Researcher: How can a nanobody grip a surface where oily side chains lie among charged arginines and exposed backbone? The target is the ribonuclease P protein component from an unclassified Demequina.

Target: MRRGSRSGRKTMVVYVERTGDASSIAGFAVSRAVGVAVVRNRVKRRLRAIAAELLPTLPAGTHLVVRALPPAAGSSYETLRRDLRDAASSALRKASL

Starting nanobody: QVQLVESGGSLVQPGGSLRLSCAASGRTIRDYAMGWFRQAPGKEREFVAAINWSGSTINYADSAKGRFTLSRDNTKNTVYLQMNSLKPDDTAVYYCAATLVALDLDRESRYDYWGQGTQVTVSS

Modelled complex:
């Protein structure tokens, strides 16, 4: 992403951009480096569930992009949830400066 | 960046009321979730109440429910904690805090900015 802020954790990098839009959205990037298709689909499904929980807690007009890193394939749901929450919070603080 | 200043703490008798204010400067609180915490002598800081950025969700600690009311006024860049039916156990320094993410607002580690506190003493 050319504009916005980012923050990384063991399992992912999270990009945040504040916009003028009324709604918040989340996008996901899970490259082939994470694993085979079934593994990538599982990681994406888990990240989507976590993001759905997180989006209502963010200010309006927050665009969130989550890029999974290879360790995401072997990590627990709790680890992914912690990493996503922590990285999103950090990136949002940077973007709000 | 965001500076928070609490006021309104004083000495009151049991059963009394106080209204605490937390005035913000540097930035508008419009996008911030706001929380109140308190710390009694010799105890760990504990959650009292929190309000999300829109005011649509307000959470209270069990000790505050039914007695305390948290509200926000974004035009005055201020949050208020109305405390009724005060008890000696409410004696503490009360702190205001702010964060952008309204998740796990009962955990002090979630807050980025903190005030210096205002003393509330409930004693006969």

Modeller: All structures and outcomes here are predictions, untested by experiment. Numbering is sequential along each chain, without an antibody scheme. Each variant is compared with the template, the best design so far.

Researcher: What does W53L+L100W, in the binder's CDR2 and CDR3, do?

Modeller: The starting design has no reliable pose, so neither residue has known partners. The pair is predicted to be deleterious. Its placement stays uncertain, leaving no contacts to explain why.

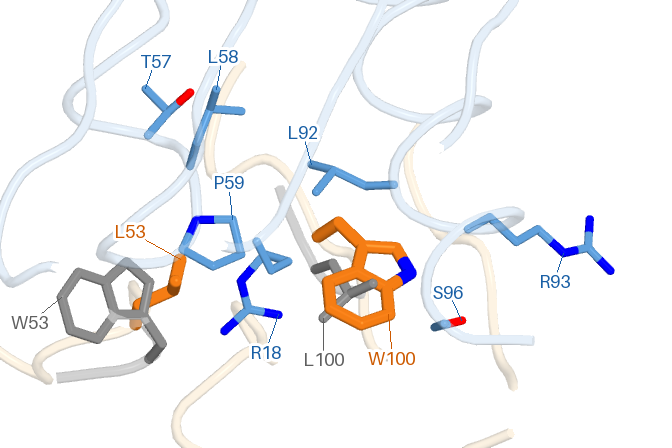
W53L+L100W near target P59 and L92, with old side chains gray, new ones orange and target residues blue. In every panel, a dashed line is a polar contact in that particular model; only those that persist from model to model count as bonds in the text.

Researcher: And W53Y, from that same unsettled start?

Modeller: It is predicted to be neutral, so the template stays. Y53 lies against target T57, L58 and P59 and hydrogen-bonds to the T57 backbone, without a clear advantage.

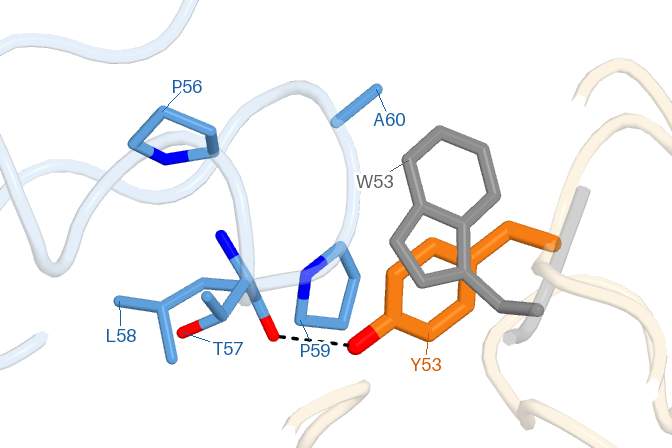
W53Y beside target T57, L58 and P59.

Researcher: What about S54N+L103F, where again neither old residue has defined contacts?

Modeller: The modelled interface improves, and this becomes the template. F103 rests on target L54 and R85, while the binder's N54 finds no lasting partner. The ring plausibly supplies useful nonpolar surface, though neither replacement is isolated.

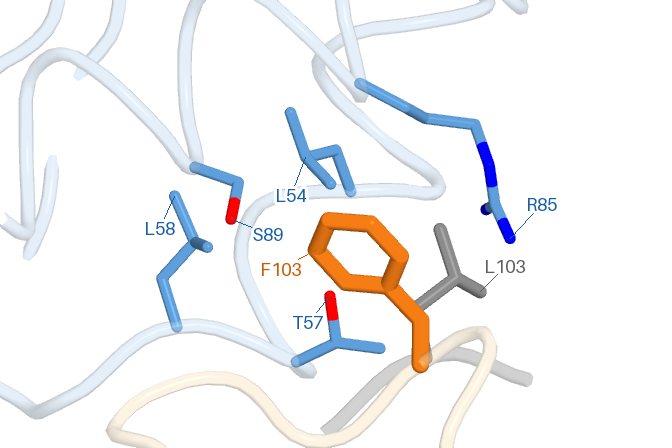
L103F with target L54 and R85.

Researcher: A33 in CDR1 has no stable contact. How does A33N fare?

Modeller: It is computed to be strongly unfavorable. The pose becomes uncertain, so contacts offer no explanation.

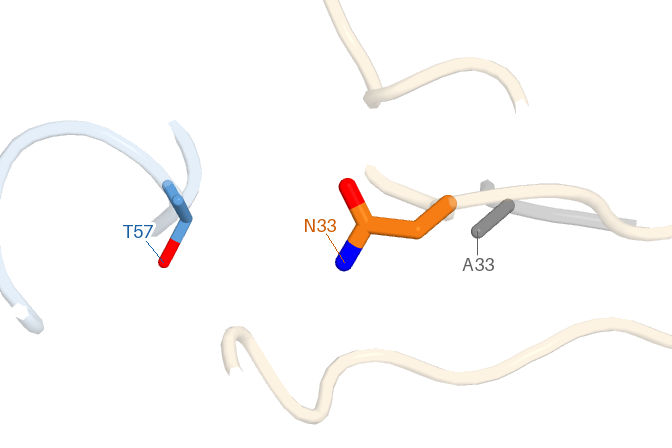
A33N near target T57.

Researcher: And A33N+T99V+D104G+R110Y?

Modeller: A33 and T99 have no steady partners. D104 forms a salt bridge with target R85, while R110 pairs with D86 but sits near the like-charged R85. This variant is expected to be a much stronger binder and becomes the template.

The pose shifts. N33 hydrogen-bonds to the target's T57 backbone, V99 grazes R85, and G104 and Y110 make no steady contact. Binder R27 and W53 gain backbone bonds to target R93 and L58, and D31 meets P59, while L100 leaves P59 and A102 loses contacts with T57. Less charge repulsion and a more flexible loop may allow the new fit. Since A33N loses alone, its effect apparently depends on context.

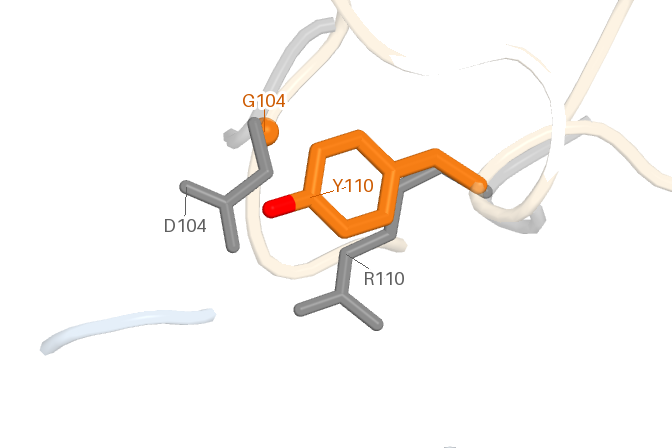
R110Y and D104G, with the old binder laid onto the new pose.

Researcher: What happens with T28L+D31W+W53L+L100Q?

Modeller: T28 brushes target L97, and D31 pairs with R18 and touches P59. W53 covers L58, P59 and A60, while L100 lies on L92 and R93. The variant underperforms in silico. W31 keeps contact but cannot form the salt bridge, L53 loses A60 and the backbone bond, and Q100 retains only L92. Any of these losses could contribute.

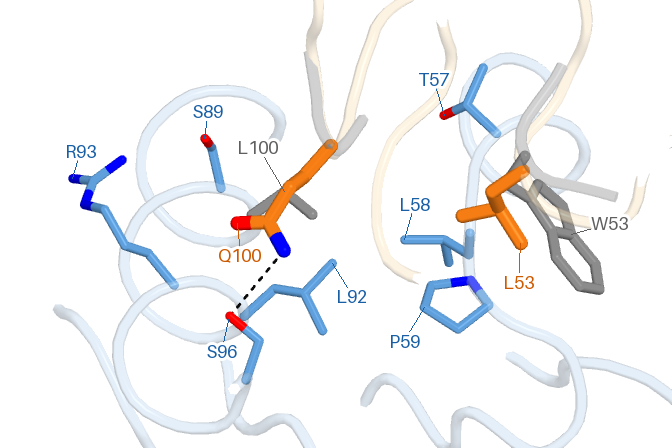
W53L and L100Q near target L58, P59, L92 and R93.

Researcher: How about T28E+V101L+F103L+Y110Q?

Modeller: T28 skims L97 and Y110 has no steady partner. V101 nestles among target L54, L58, A88, S89 and L92, and F103 against I50, E53, L54, R81 and R85. The modelled interface deteriorates sharply. L101 loses S89 and L92, L103 loses I50, and R27's bond to R93 disappears. New contacts, including Q110 with R85 and binder N52 with the P56 backbone, apparently cannot offset the poorer nonpolar fit.

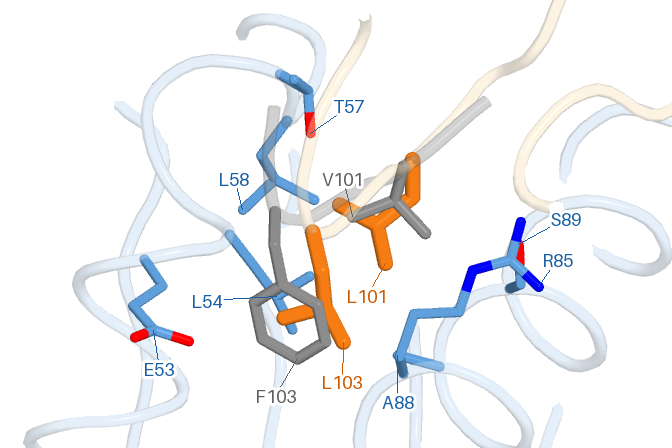
V101L and F103L among target L54, L58, R85 and A88.

Researcher: And F103I+Y113F?

Modeller: F103 spans the patch from I50 to R85, and Y113 just reaches target R93. The pair is predicted to be strongly deleterious. I103 loses I50 and R85, and F113 has no stable contact. A short, branched side chain probably cannot cover what the ring does, though the lost hydroxyl may also matter.

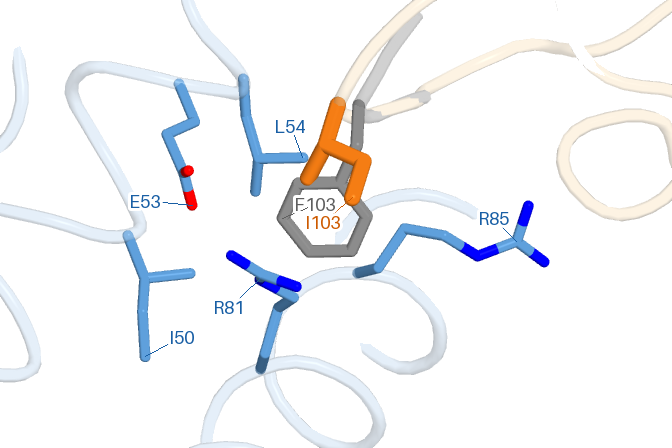
F103I with target I50, L54 and R85.

Researcher: The binder's own T57, in CDR2, has no steady partner. What does T57N do?

Modeller: The prediction is essentially unchanged, and the template stays. N57 makes no lasting contact either, which probably explains the tolerance.

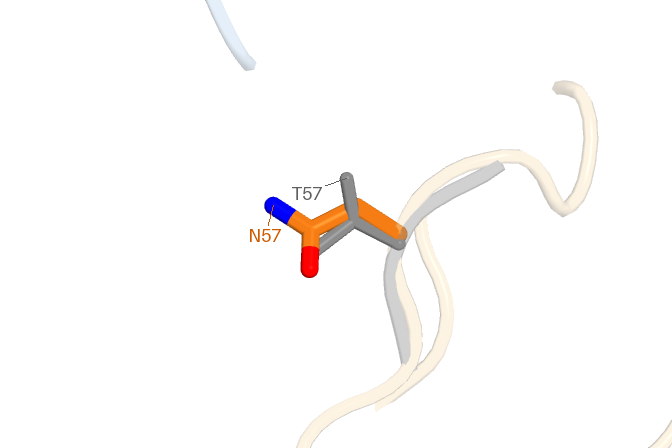
T57N on the binder, with no target residue close enough to draw.

Researcher: What of T28G+D31S+F103Y+Y110G?

Modeller: T28 grazes L97, D31 pairs with R18, F103 fills its patch, and Y110 has no firm contact. A much weaker binder is expected. Y103 keeps the ring's contacts and adds a bond to the R81 backbone, but S31 loses the salt bridge and R27 releases R93. Those losses, or looser loops from the glycines, may be responsible, so tyrosine itself cannot be judged.

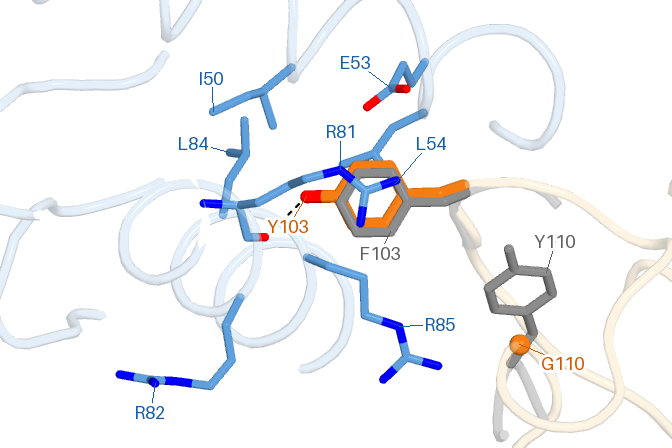
F103Y and Y110G near target L54, R81 and R85.

Researcher: And V99T+D112S?

Modeller: V99 lightly touches target R85, and D112 forms a salt bridge with it. The combination is computed to be very unfavorable. T99 loses contact and S112 bonds to R93 instead. W53 gains a bond to the P56 backbone, while R27 loses its bond to R93. Leaving R85 without its charge partner is a plausible cost.

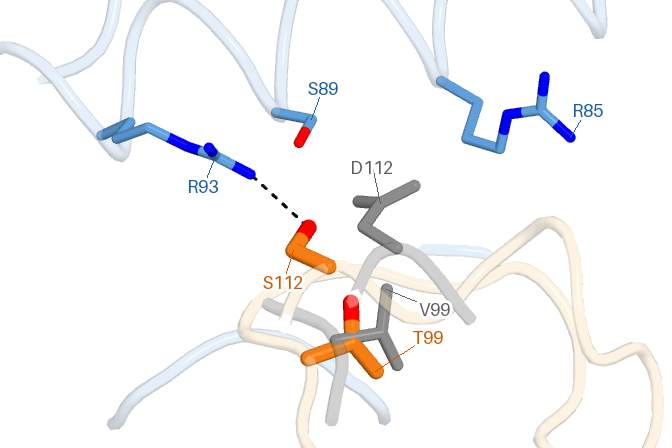
D112S and V99T near target R85, S89 and R93.

Researcher: How does D31E+F103R fare?

Modeller: D31 contacts R18 and P59, and F103 lies between target L54 and the arginines R81 and R85. This variant underperforms badly in silico, with no dependable pose. A positive charge beside those arginines is the likely problem, although the longer acid at 31 could contribute.

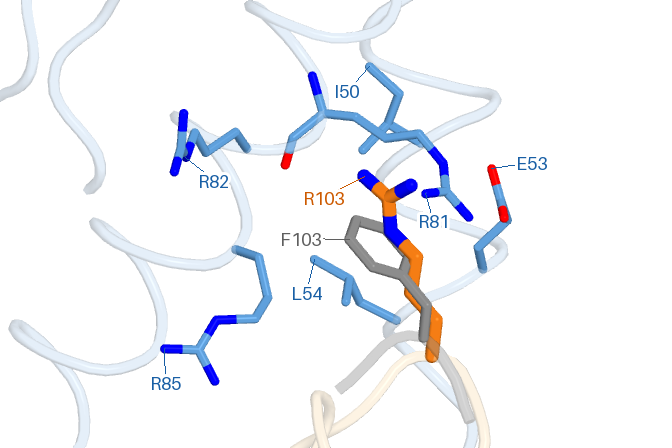
F103R near target R81 and R85, with the variant laid onto the template's pose.

Researcher: What about L100F+L105T?

Modeller: L100 rests on target L92 and R93, and L105 on target T57. The modelled interface deteriorates greatly. F100 keeps the same partners, but T105 only skims T57 and R27's bond to R93 is lost. The ring may disturb its surroundings, or threonine may be too short.

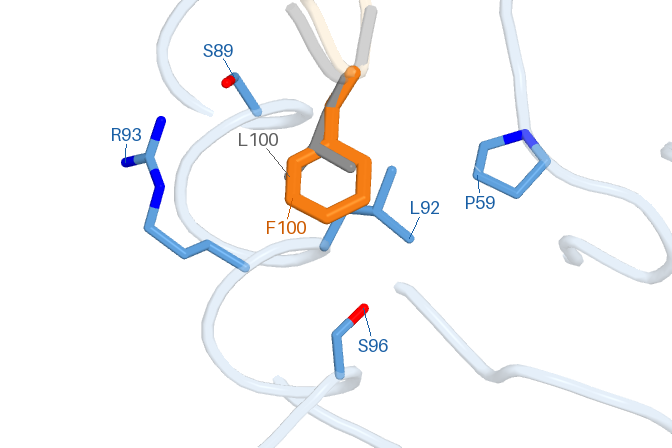
L100F against target L92 and R93.

Researcher: And W53S?

Modeller: W53 covers target L58, P59 and A60 and bonds to the L58 backbone. The replacement is predicted to be beneficial and becomes the template. S53 only brushes T57, L58 and P59, while neighboring N52 gains a bond to the target's P56 backbone. Serine may let CDR2 settle more comfortably. That is tentative, since the same bond appears in an earlier losing variant.

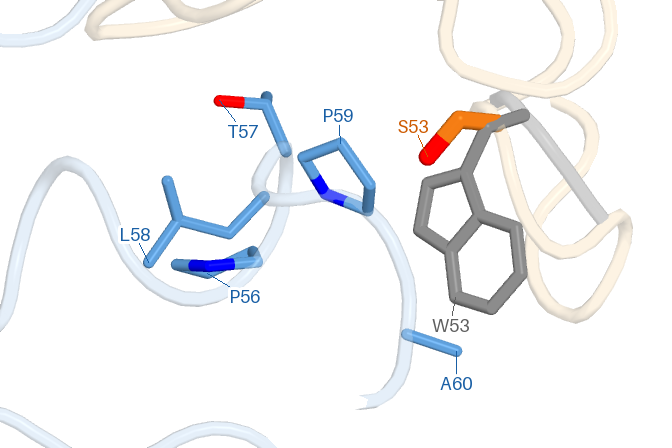
W53S beside target P56, T57, L58 and P59.

Researcher: What does R27V+V99W do?

Modeller: R27 hydrogen-bonds to the backbone of target R93, S96 and L97, and V99 grazes R85. The pair is computed to be highly unfavorable, and the pose becomes unreliable. Valine cannot make those side-chain bonds, and tryptophan may crowd the base of CDR3.

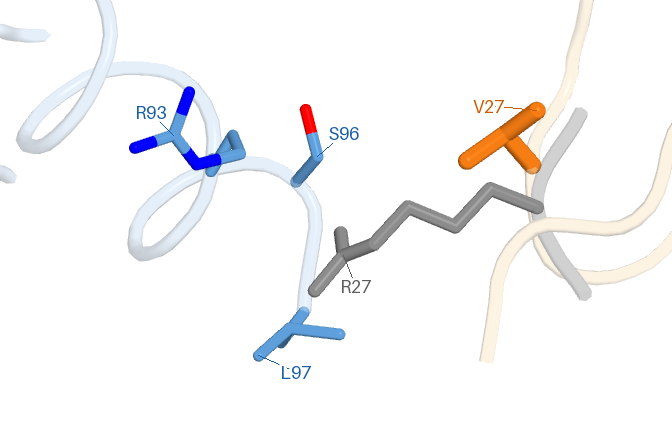
R27V near target R93, S96 and L97.

Researcher: And N33A+F103L?

Modeller: N33 bonds to the target's T57 backbone, and F103 covers the patch around L54. This is expected to be a far weaker binder, with no trustworthy pose. Removing a polar anchor and the ring together probably costs too much, but their shares cannot be separated.

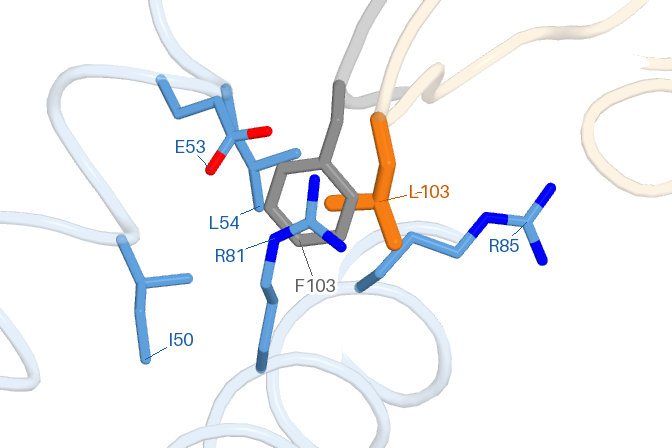
F103L near target I50, L54 and R85.

Researcher: Which design is best overall?

Modeller: The one carrying A33N+W53S+S54N+T99V+L103F+D104G+R110Y, which far outperforms the start in silico and has a confidently modelled interface.

Final nanobody: QVQLVESGGSLVQPGGSLRLSCAASGRTIRDYNMGWFRQAPGKEREFVAAINSNGSTINYADSAKGRFTLSRDNTKNTVYLQMNSLKPDDTAVYYCAAVLVAFGLDRESYYDYWGQGTQVTVSS

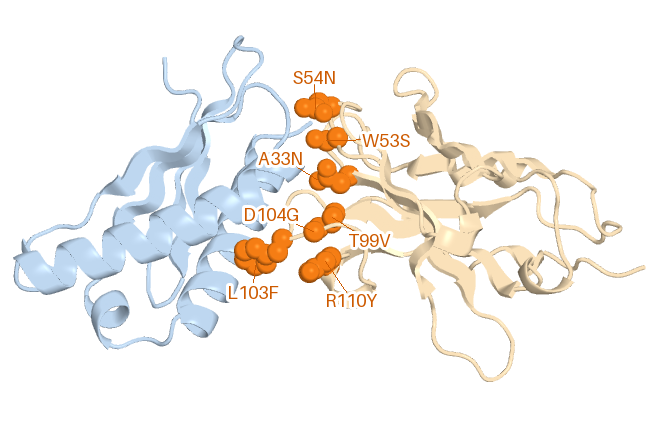
The final complex, with the target pale blue, the binder pale orange and changed side chains as orange spheres.

Researcher: So what does this target want from a binder?

Modeller: The predictions favor a nonpolar CDR3 core: a ring at 103 against target I50, L54 and R85, compact V101 among L54, L58 and L92, L100 on L92 and R93, and L105 on T57. Around it, they favor acidic D31 and D112 opposite target R18 and R85. Exposed target backbone suits hydrogen-bond partners: R27 at the C-terminal end, and N33, N52 and A102 around P56 and T57. In this pose, serine suits position 53 better than tryptophan.

They disfavor an aliphatic or positive residue at 103, extra bulk at 99 to 101, and removal of the polar anchors. Those warnings come from combined replacements, so individual blame remains uncertain.